A minibinder on the surface of a bacterial secondary thiamine-phosphate synthase enzyme

Let us begin with the surface the binder covered. On our target, a bacterial secondary thiamine-phosphate synthase enzyme, it ran from a strand near the amino terminus, across a helix, and onto loops bearing aspartates, arginines and a tryptophan.

Here is the target: MLFLKEFKVQTNSQHNFIDITGPVSQAVAETGIREGSVLVFIPHTTAAVTLNENADPDVMEDIKGIVQKLVPLEGPYRHREGNTAAHMMTSLIGNSQTIPIQRGRLLLGTWQGIYLAEFDGPRERRVVLQLQGEG

And here is the starting minibinder, 92 residues long: QSPYEVEIEEIEDPLKAAREQRESKGEVIGNLYVYVDDREGAVEKAEYILRNLARKYGLSEEEVEAMLERFKELLDEAEDPTLQVMIRVRRR

Co-folded model of the target and the binder:
């Protein structure tokens, strides 16, 4: 079985992590896939996706601060839109994650969630899911 | 008594919650997504979250126990294989 699904998320600020575990899990349940995988793909150059802790919200707040420190917002950048830092942050985090599906559920560790990472918000962002496996 | 209170609310529409997730100044919004048939794992994650919030926001042991019992009730009442709840911290 192979499915292509999509949903949209409105982001709220320039740098924003949004927990999308719920809608990804719902998409898996809708397919009836028992064993397989889901590719979570962000078709944007200034937004990304990562797996990290969604139990203590301070974790992602700390991560946001660290990424901001690692990538200077200003520099001798050539890109005229002035958002080179957002492009770099996106390249550092990555645009996709592949998550196994086992027994009809996402194979996530107890502490793991799926985060949409916004680096040039607020914007409406597409989240594309490619799901494949067997029932 | 803490100037904060914690609420646990079941999320019936995970897509709407994700779409309307906004930056919350002065509030901590946590999502807890669990599989109902892994009760031990679900309770472990909920307790971890609640105790961290209690430490950070000065909640009493009684409030933590009450919230954890409410979460367990939601697990017992769940009709779907999964349960998602919003754990919200608000100023009183």
């Amino acid at each position: 079985m192979l499915f292509l699904k999509e949903f949209k998320v409105q982001t709220n600020s320039q740098h924003n992590f949004i927990d999308i575990t719920g809608p990804v899990s719902q998409a898996v349940a809708e397919t009836g896939i028992r064993e397989g995988s889901v590719l979570v793909f962000i078709p944007h150059t200034t937004a990304a996706v990562t797996l990290n802790e969604n139990a203590d919200p301070d974790v992602m707040e700390d991560i946001k601060g660290i990424v901001q420190k690692l990538v200077p917002l200003e520099g001798p950048y050539r890109h005229r839109e002035g958002n080179t830092a957002a492009h770099m942050m996106t390249s550092l985090i990555g645009n996709s994650q592949t998550i196994p599906i086992q027994r009809g559920r996402l194979l996530l560790g107890t502490w793991q969630g799926i985060y949409l990472a916004e680096f040039d918000g607020p914007r409406e962002r597409r989240v594309v899911l490619q799901l494949q496996g067997e029932g | 008594q803490s100037p904060y209170e914690v609420e646990i609310e079941e999320i019936e529409d995970p897509l709407k919650a994700a779409r309307e997730q906004r930056e919350s100044k002065g509030e901590v919004i946590g999502n807890l997504y669990v599989y109902v048939d892994d009760r031990e794992g679900a309770v472990e994650k909920a307790e971890y979250i609640l105790r961290n919030l209690a430490r950070k926001y000065g909640l009493s042991e009684e409030e933590v126990e009450a919230m954890l019992e409410r979460f367990k009730e939601l697990l017992d009442e769940a009709e779907d294989p999964t349960l998602q709840v919003m754990i919200r911290v608000r100023r009183r």

All the structures and binding effects I describe were computed, and none was measured. In each round, a script made substitutions in the best design so far, which I will call the parent sequence. Only variants that outranked it were carried forward.

Round one tried Q84H in the binder's third strand, where glutamine grazed the target's Gly22. With the parent sequence as the baseline, predicted affinity stayed level. Histidine found no steady partner, so there was probably little at stake.

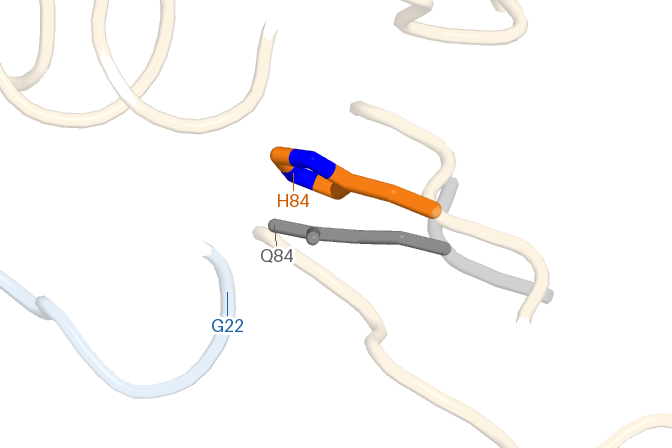
Q84H beside the target's Gly22, with the old side chain gray, the new one orange and target residues blue. Here and below, any dashes link polar atoms that lie close in one sampled model; only those that persist from model to model count as bonds in the text.

Round two tried R22K in the binder's first helix, where arginine brushed the target's Asn12. What this produced was unaltered predicted binding. Lysine brushed the same residue, and although contacts shifted elsewhere, one long, positive side chain seemed as good as another.

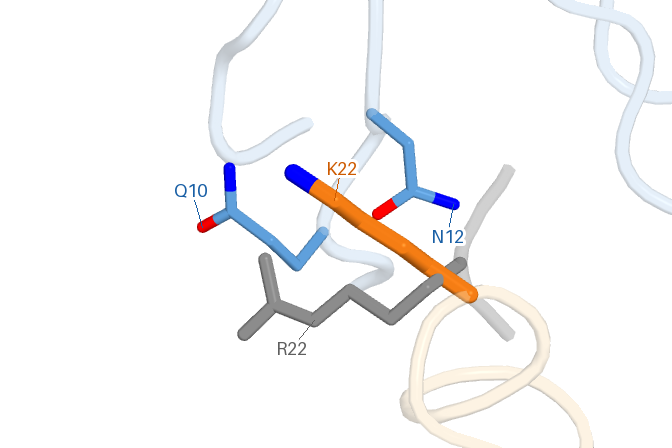
R22K with the target's Gln10 and Asn12.

Round three brought E44Y to the second helix, where glutamate lay against the target's Trp111. So, variant versus parent sequence: they were predicted to bind about the same. Tyrosine also lay against the tryptophan, its ring apparently offering no net advantage.

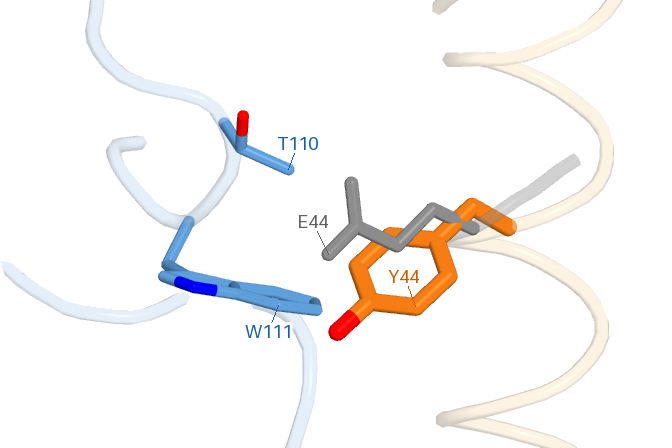
E44Y with the target's Thr110 and Trp111.

Round four, R19L, replaced a first-helix arginine that hydrogen-bonded to the backbone of the target's Lys8. This binder was a comparable hit in the predictions. Leucine settled against the target's Val9, perhaps making up for the hydrogen bond with nonpolar contact.

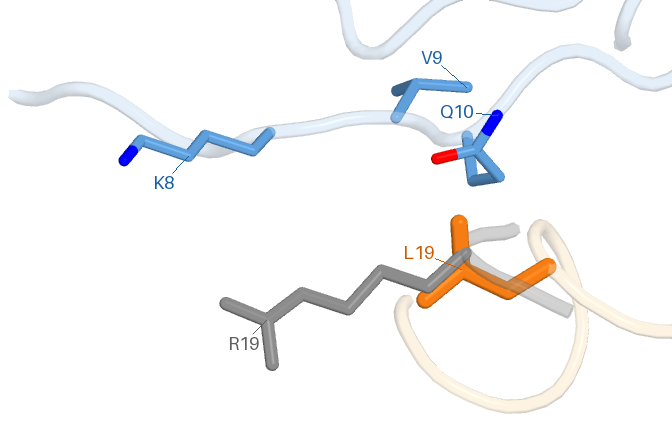
R19L with the target's Lys8, Val9 and Gln10.

Round five, R19K/E23V, changed that same arginine and a nearby glutamate that skimmed the target's Ser13. The computed verdict was neutral for binding. Lysine only brushed the target's Lys8, Gln10 and Asn12, and valine held no steady contact, suggesting that neither original side chain was essential.

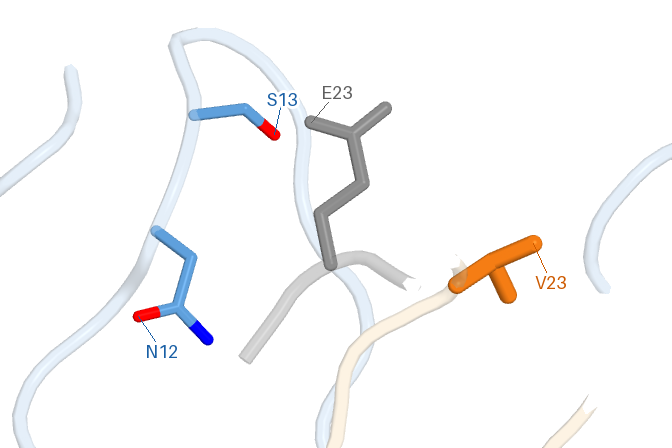
E23V with the target's Asn12 and Ser13.

Round six, R22A, returned to the arginine that brushed the target's Asn12. Relative to the parent sequence, it raised predicted affinity, and it was carried forward. Alanine nestled against the target's Ile18 while its backbone hydrogen-bonded to Asn12, taking over both roles from the binder's Gln21. The backbone of the binder's Glu23 also reached that asparagine. Since lysine had made no difference, a short side chain probably let the helix sit more favorably.

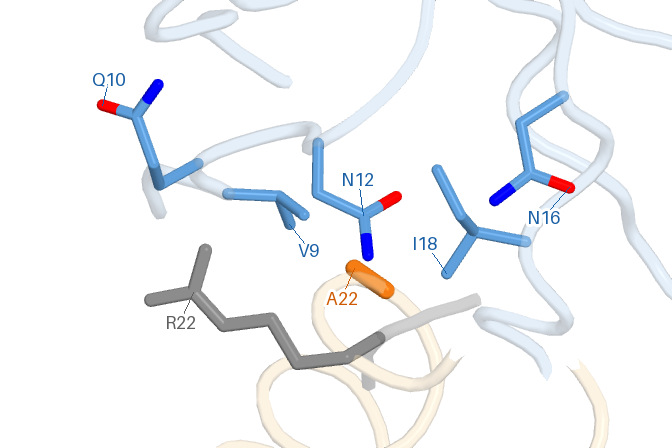
R22A with the target's Val9, Gln10, Asn12, Asn16 and Ile18.

Round seven tried Q21R/K56Y. The binder's Gln21 now grazed the target's Asp19, while the lysine, in the second helix, formed a salt bridge with the target's Asp58. What the pair produced was far weaker predicted binding. The binder could not be placed reliably on the target, so no contacts explained the loss, and neither substitution could be blamed alone.

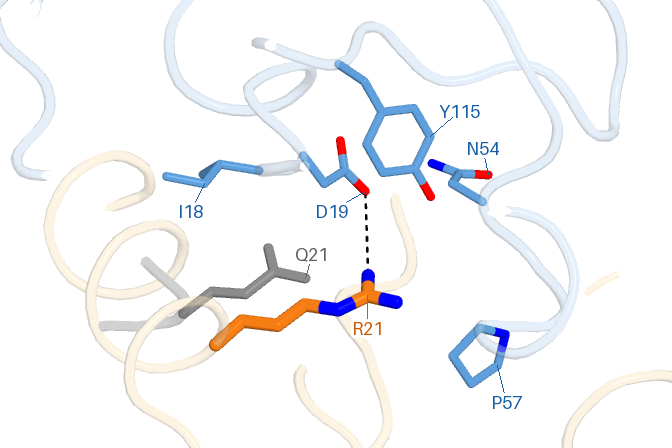
Q21R with the target's Ile18, Asp19, Asn54, Pro57 and Tyr115.

Round eight tried G30V in the second strand, where glycine had no steady contact. Set against the parent sequence, the variant was predicted to bind far tighter, and G30V joined R22A. Valine rested on the target's Pro57, and the binder's Asn52 gained a hydrogen bond to the target's Asp56, although the backbone bond from the binder's Glu23 went. The likely gain came from covering the proline's nonpolar ring, which glycine had no side chain to do.

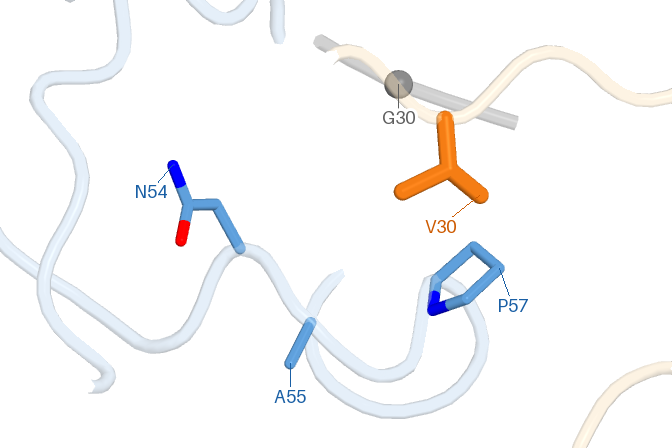
G30V with the target's Asn54, Ala55 and Pro57.

Round nine, D37E, lengthened an acidic loop residue paired with the target's Arg105. This binder was predicted to be a hit comparable to the parent sequence. Glutamate formed salt bridges with the target's Arg103 as well as Arg105, but water competes for surface charges, which may explain the lack of benefit.

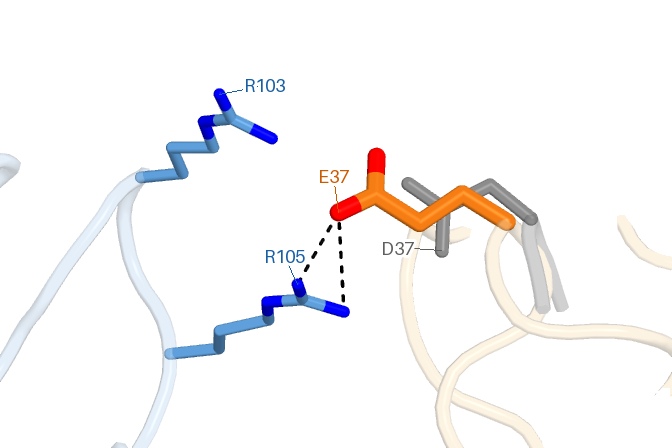
D37E with the target's Arg103 and Arg105.

Round ten tested R19K alone, at the arginine bonded to the backbone of the target's Lys8. The verdict on predicted binding was neutral. Lysine barely reached that residue, so, as with leucine, the hydrogen bond appeared dispensable.

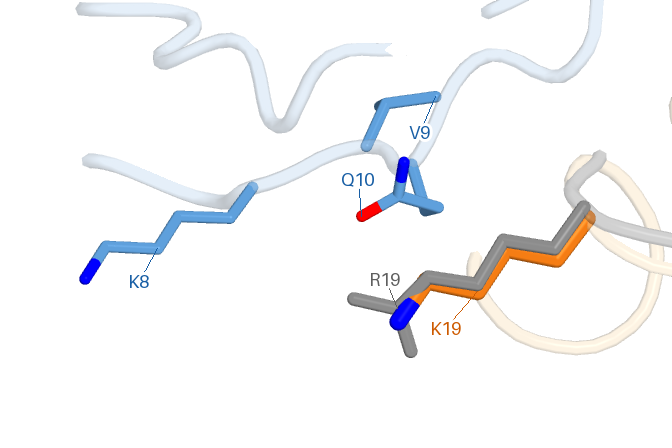
R19K with the target's Lys8, Val9 and Gln10.

Round eleven tried N31H in the second strand, where asparagine skimmed the target's Asp19 and Asn54. Predicted affinity held at the baseline of the parent sequence. Histidine remained just as peripheral, and contacts gained elsewhere apparently added little.

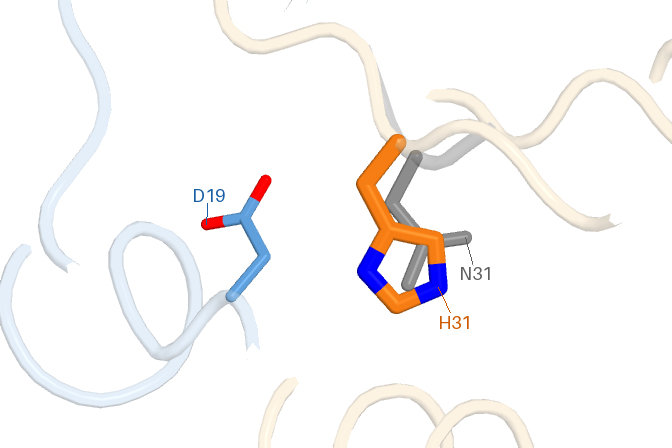
N31H with the target's Asp19.

Round twelve tested K56Y alone, replacing the lysine paired with the target's Asp58. What it produced was weaker predicted binding. Tyrosine found no steady partner, and the binder's Val30 lost its hold on the target's Pro57. The salt bridge went too, but the cost may have come from a bulky ring disturbing the neighboring packing.

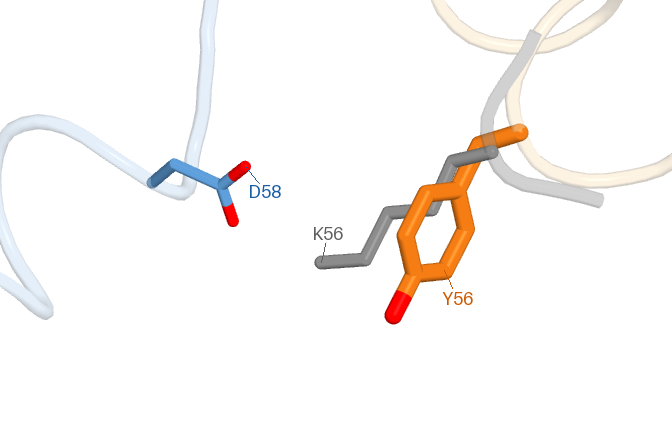
K56Y with the target's Asp58.

Round thirteen tried I49S/N52A in the second helix, where isoleucine leaned on the target's Ala55 and asparagine hydrogen-bonded to its Asp56. So, variant versus parent sequence: the variant was predicted to bind tighter, and both substitutions were kept. Serine stayed against Ala55 and hydrogen-bonded to its backbone, while alanine lay against Asp56. Farther off, the binder's Tyr33 and Tyr35 engaged the target's Leu108, and the binder's Asp37 paired with the target's Arg103. Smaller side chains may have let the binder settle closer, though neither was tested separately.

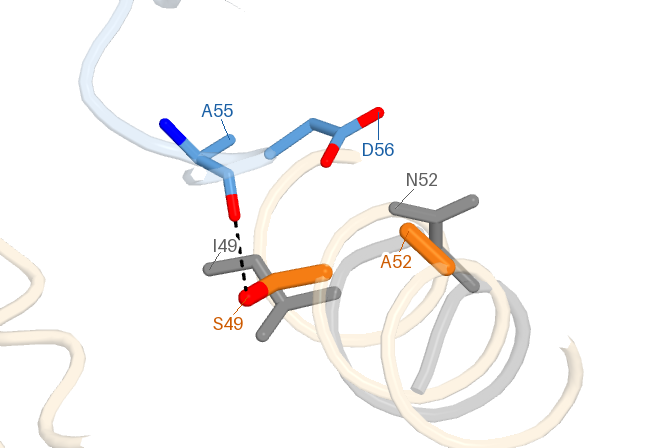
I49S/N52A with the target's Ala55 and Asp56.

Round fourteen, K56A, revisited the lysine lying against the target's Asp58 and pairing with its charge. This binder came out as a comparable predicted hit. Alanine made no steady contact, so the salt bridge seemed expendable, and tyrosine's earlier penalty more likely reflected its bulk.

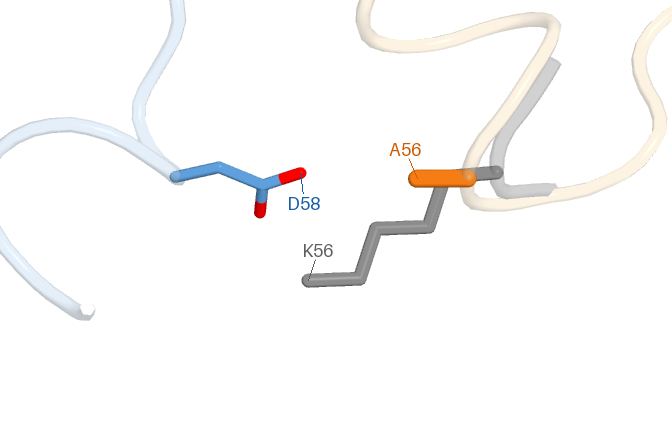
K56A with the target's Asp58.

Round fifteen tried Y35F in the second strand, where tyrosine lay on the target's Arg105 and hydrogen-bonded to the backbone of its Leu106 and Leu108. The change was computed to be neutral for binding. Phenylalanine gave up those bonds but packed against Arg105 and Leu108, suggesting that the ring was enough.

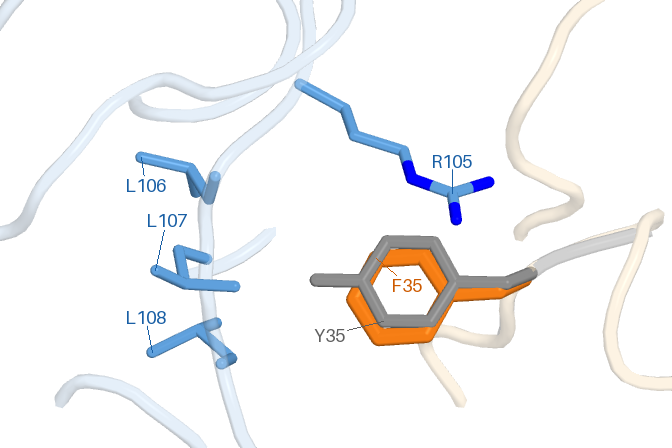
Y35F with the target's Arg105, Leu106, Leu107 and Leu108.

Round sixteen tried K45Y in the second helix. This lysine hydrogen-bonded to the target's Asn54 and the backbone of its Thr110, and fitted against its Ala55, Thr110 and Trp111. With the parent sequence as the baseline, the substitution lowered predicted affinity. Tyrosine kept all these contacts except the bond to Thr110. Despite new hydrogen bonds elsewhere, a rigid ring probably suited this spot less well than a flexible amine able to reach the backbone.

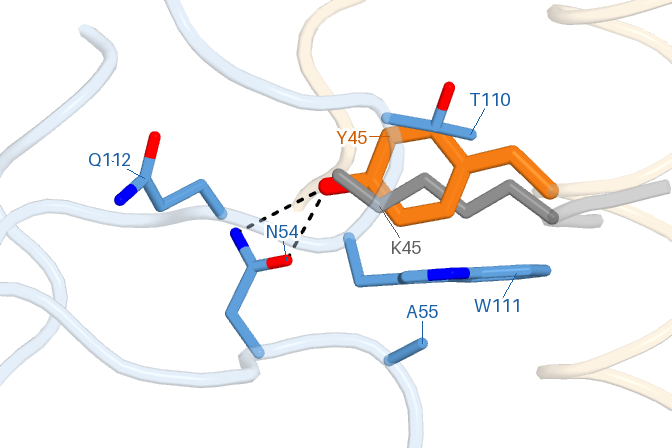
K45Y with the target's Asn54, Ala55, Thr110, Trp111 and Gln112.

Round seventeen, E44V, returned to the glutamate on the target's Trp111. What it produced was essentially unchanged modelled binding. Valine touched the tryptophan as glutamate and tyrosine had, so this contact seemed tolerant of very different chemistry.

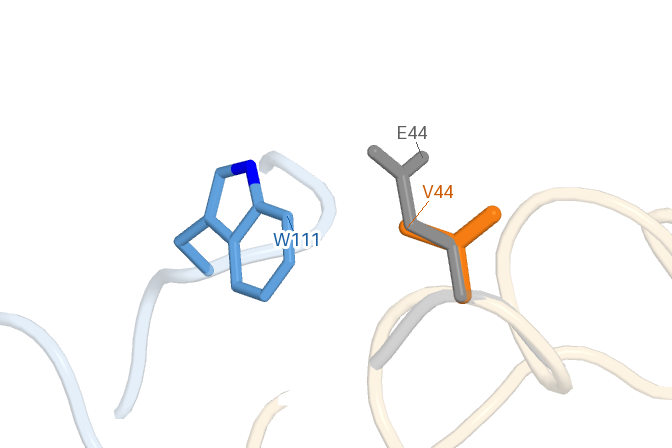
E44V with the target's Trp111.

Round eighteen tried Q84F, where glutamine now grazed the target's Gly22 and Ser25. Variant and parent sequence were expected to bind about equally. Phenylalanine spread over the target's Thr21, Gly22 and Ser25, and the contacts did not explain why that brought no gain.

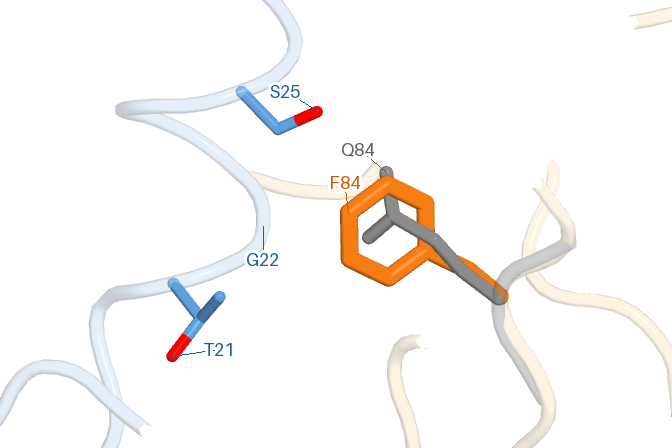
Q84F with the target's Thr21, Gly22 and Ser25.

The best design overall was therefore the one from round thirteen, carrying R22A/G30V/I49S/N52A. It was predicted to bind far better than the start, with a confidently modelled interface.

Here is its sequence: QSPYEVEIEEIEDPLKAAREQAESKGEVIVNLYVYVDDREGAVEKAEYSLRALARKYGLSEEEVEAMLERFKELLDEAEDPTLQVMIRVRRR

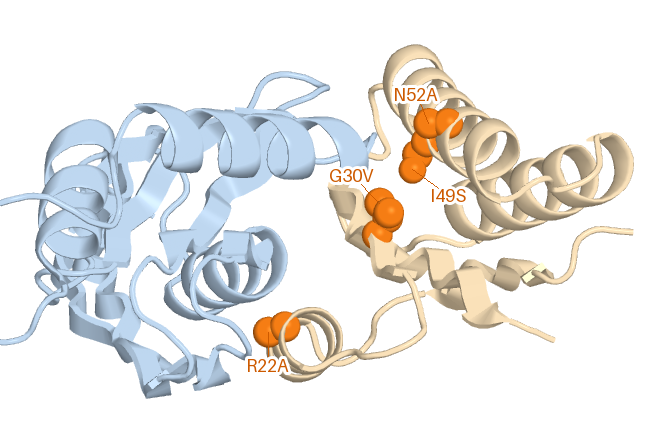
The whole final complex, with the target pale blue, the binder pale orange and side chains that differ from the start as orange spheres.

So what does this target want from a binder? The predictions favored a close fit along the target's Ala55, Asp56 and Pro57. The largest gain came from a compact, nonpolar valine at binder position 30, against the proline. A small hydrogen-bonding serine at 49 and an alanine at 52 were favored as a pair. In the first helix, the preference was for alanine at 22, against the target's Ile18, over a long, charged side chain.

Around these, the modelled interface rested on the binder's flexible Lys45, reaching the backbone of the target's Thr110, on an aromatic ring at binder position 35, and on an acid at 37 facing the target's arginines. The binder's Pro14, Leu15, Ala18, Tyr33 and Tyr48 also supplied packing, but were never varied. Binder positions 19, 31, 44 and 84 accepted everything tried.

The predictions argued against a bulky tyrosine at binder position 45 or 56, and most strongly against Q21R/K56Y together. On this surface, they favored side chains sized to fit, and added contacts alone were often not enough.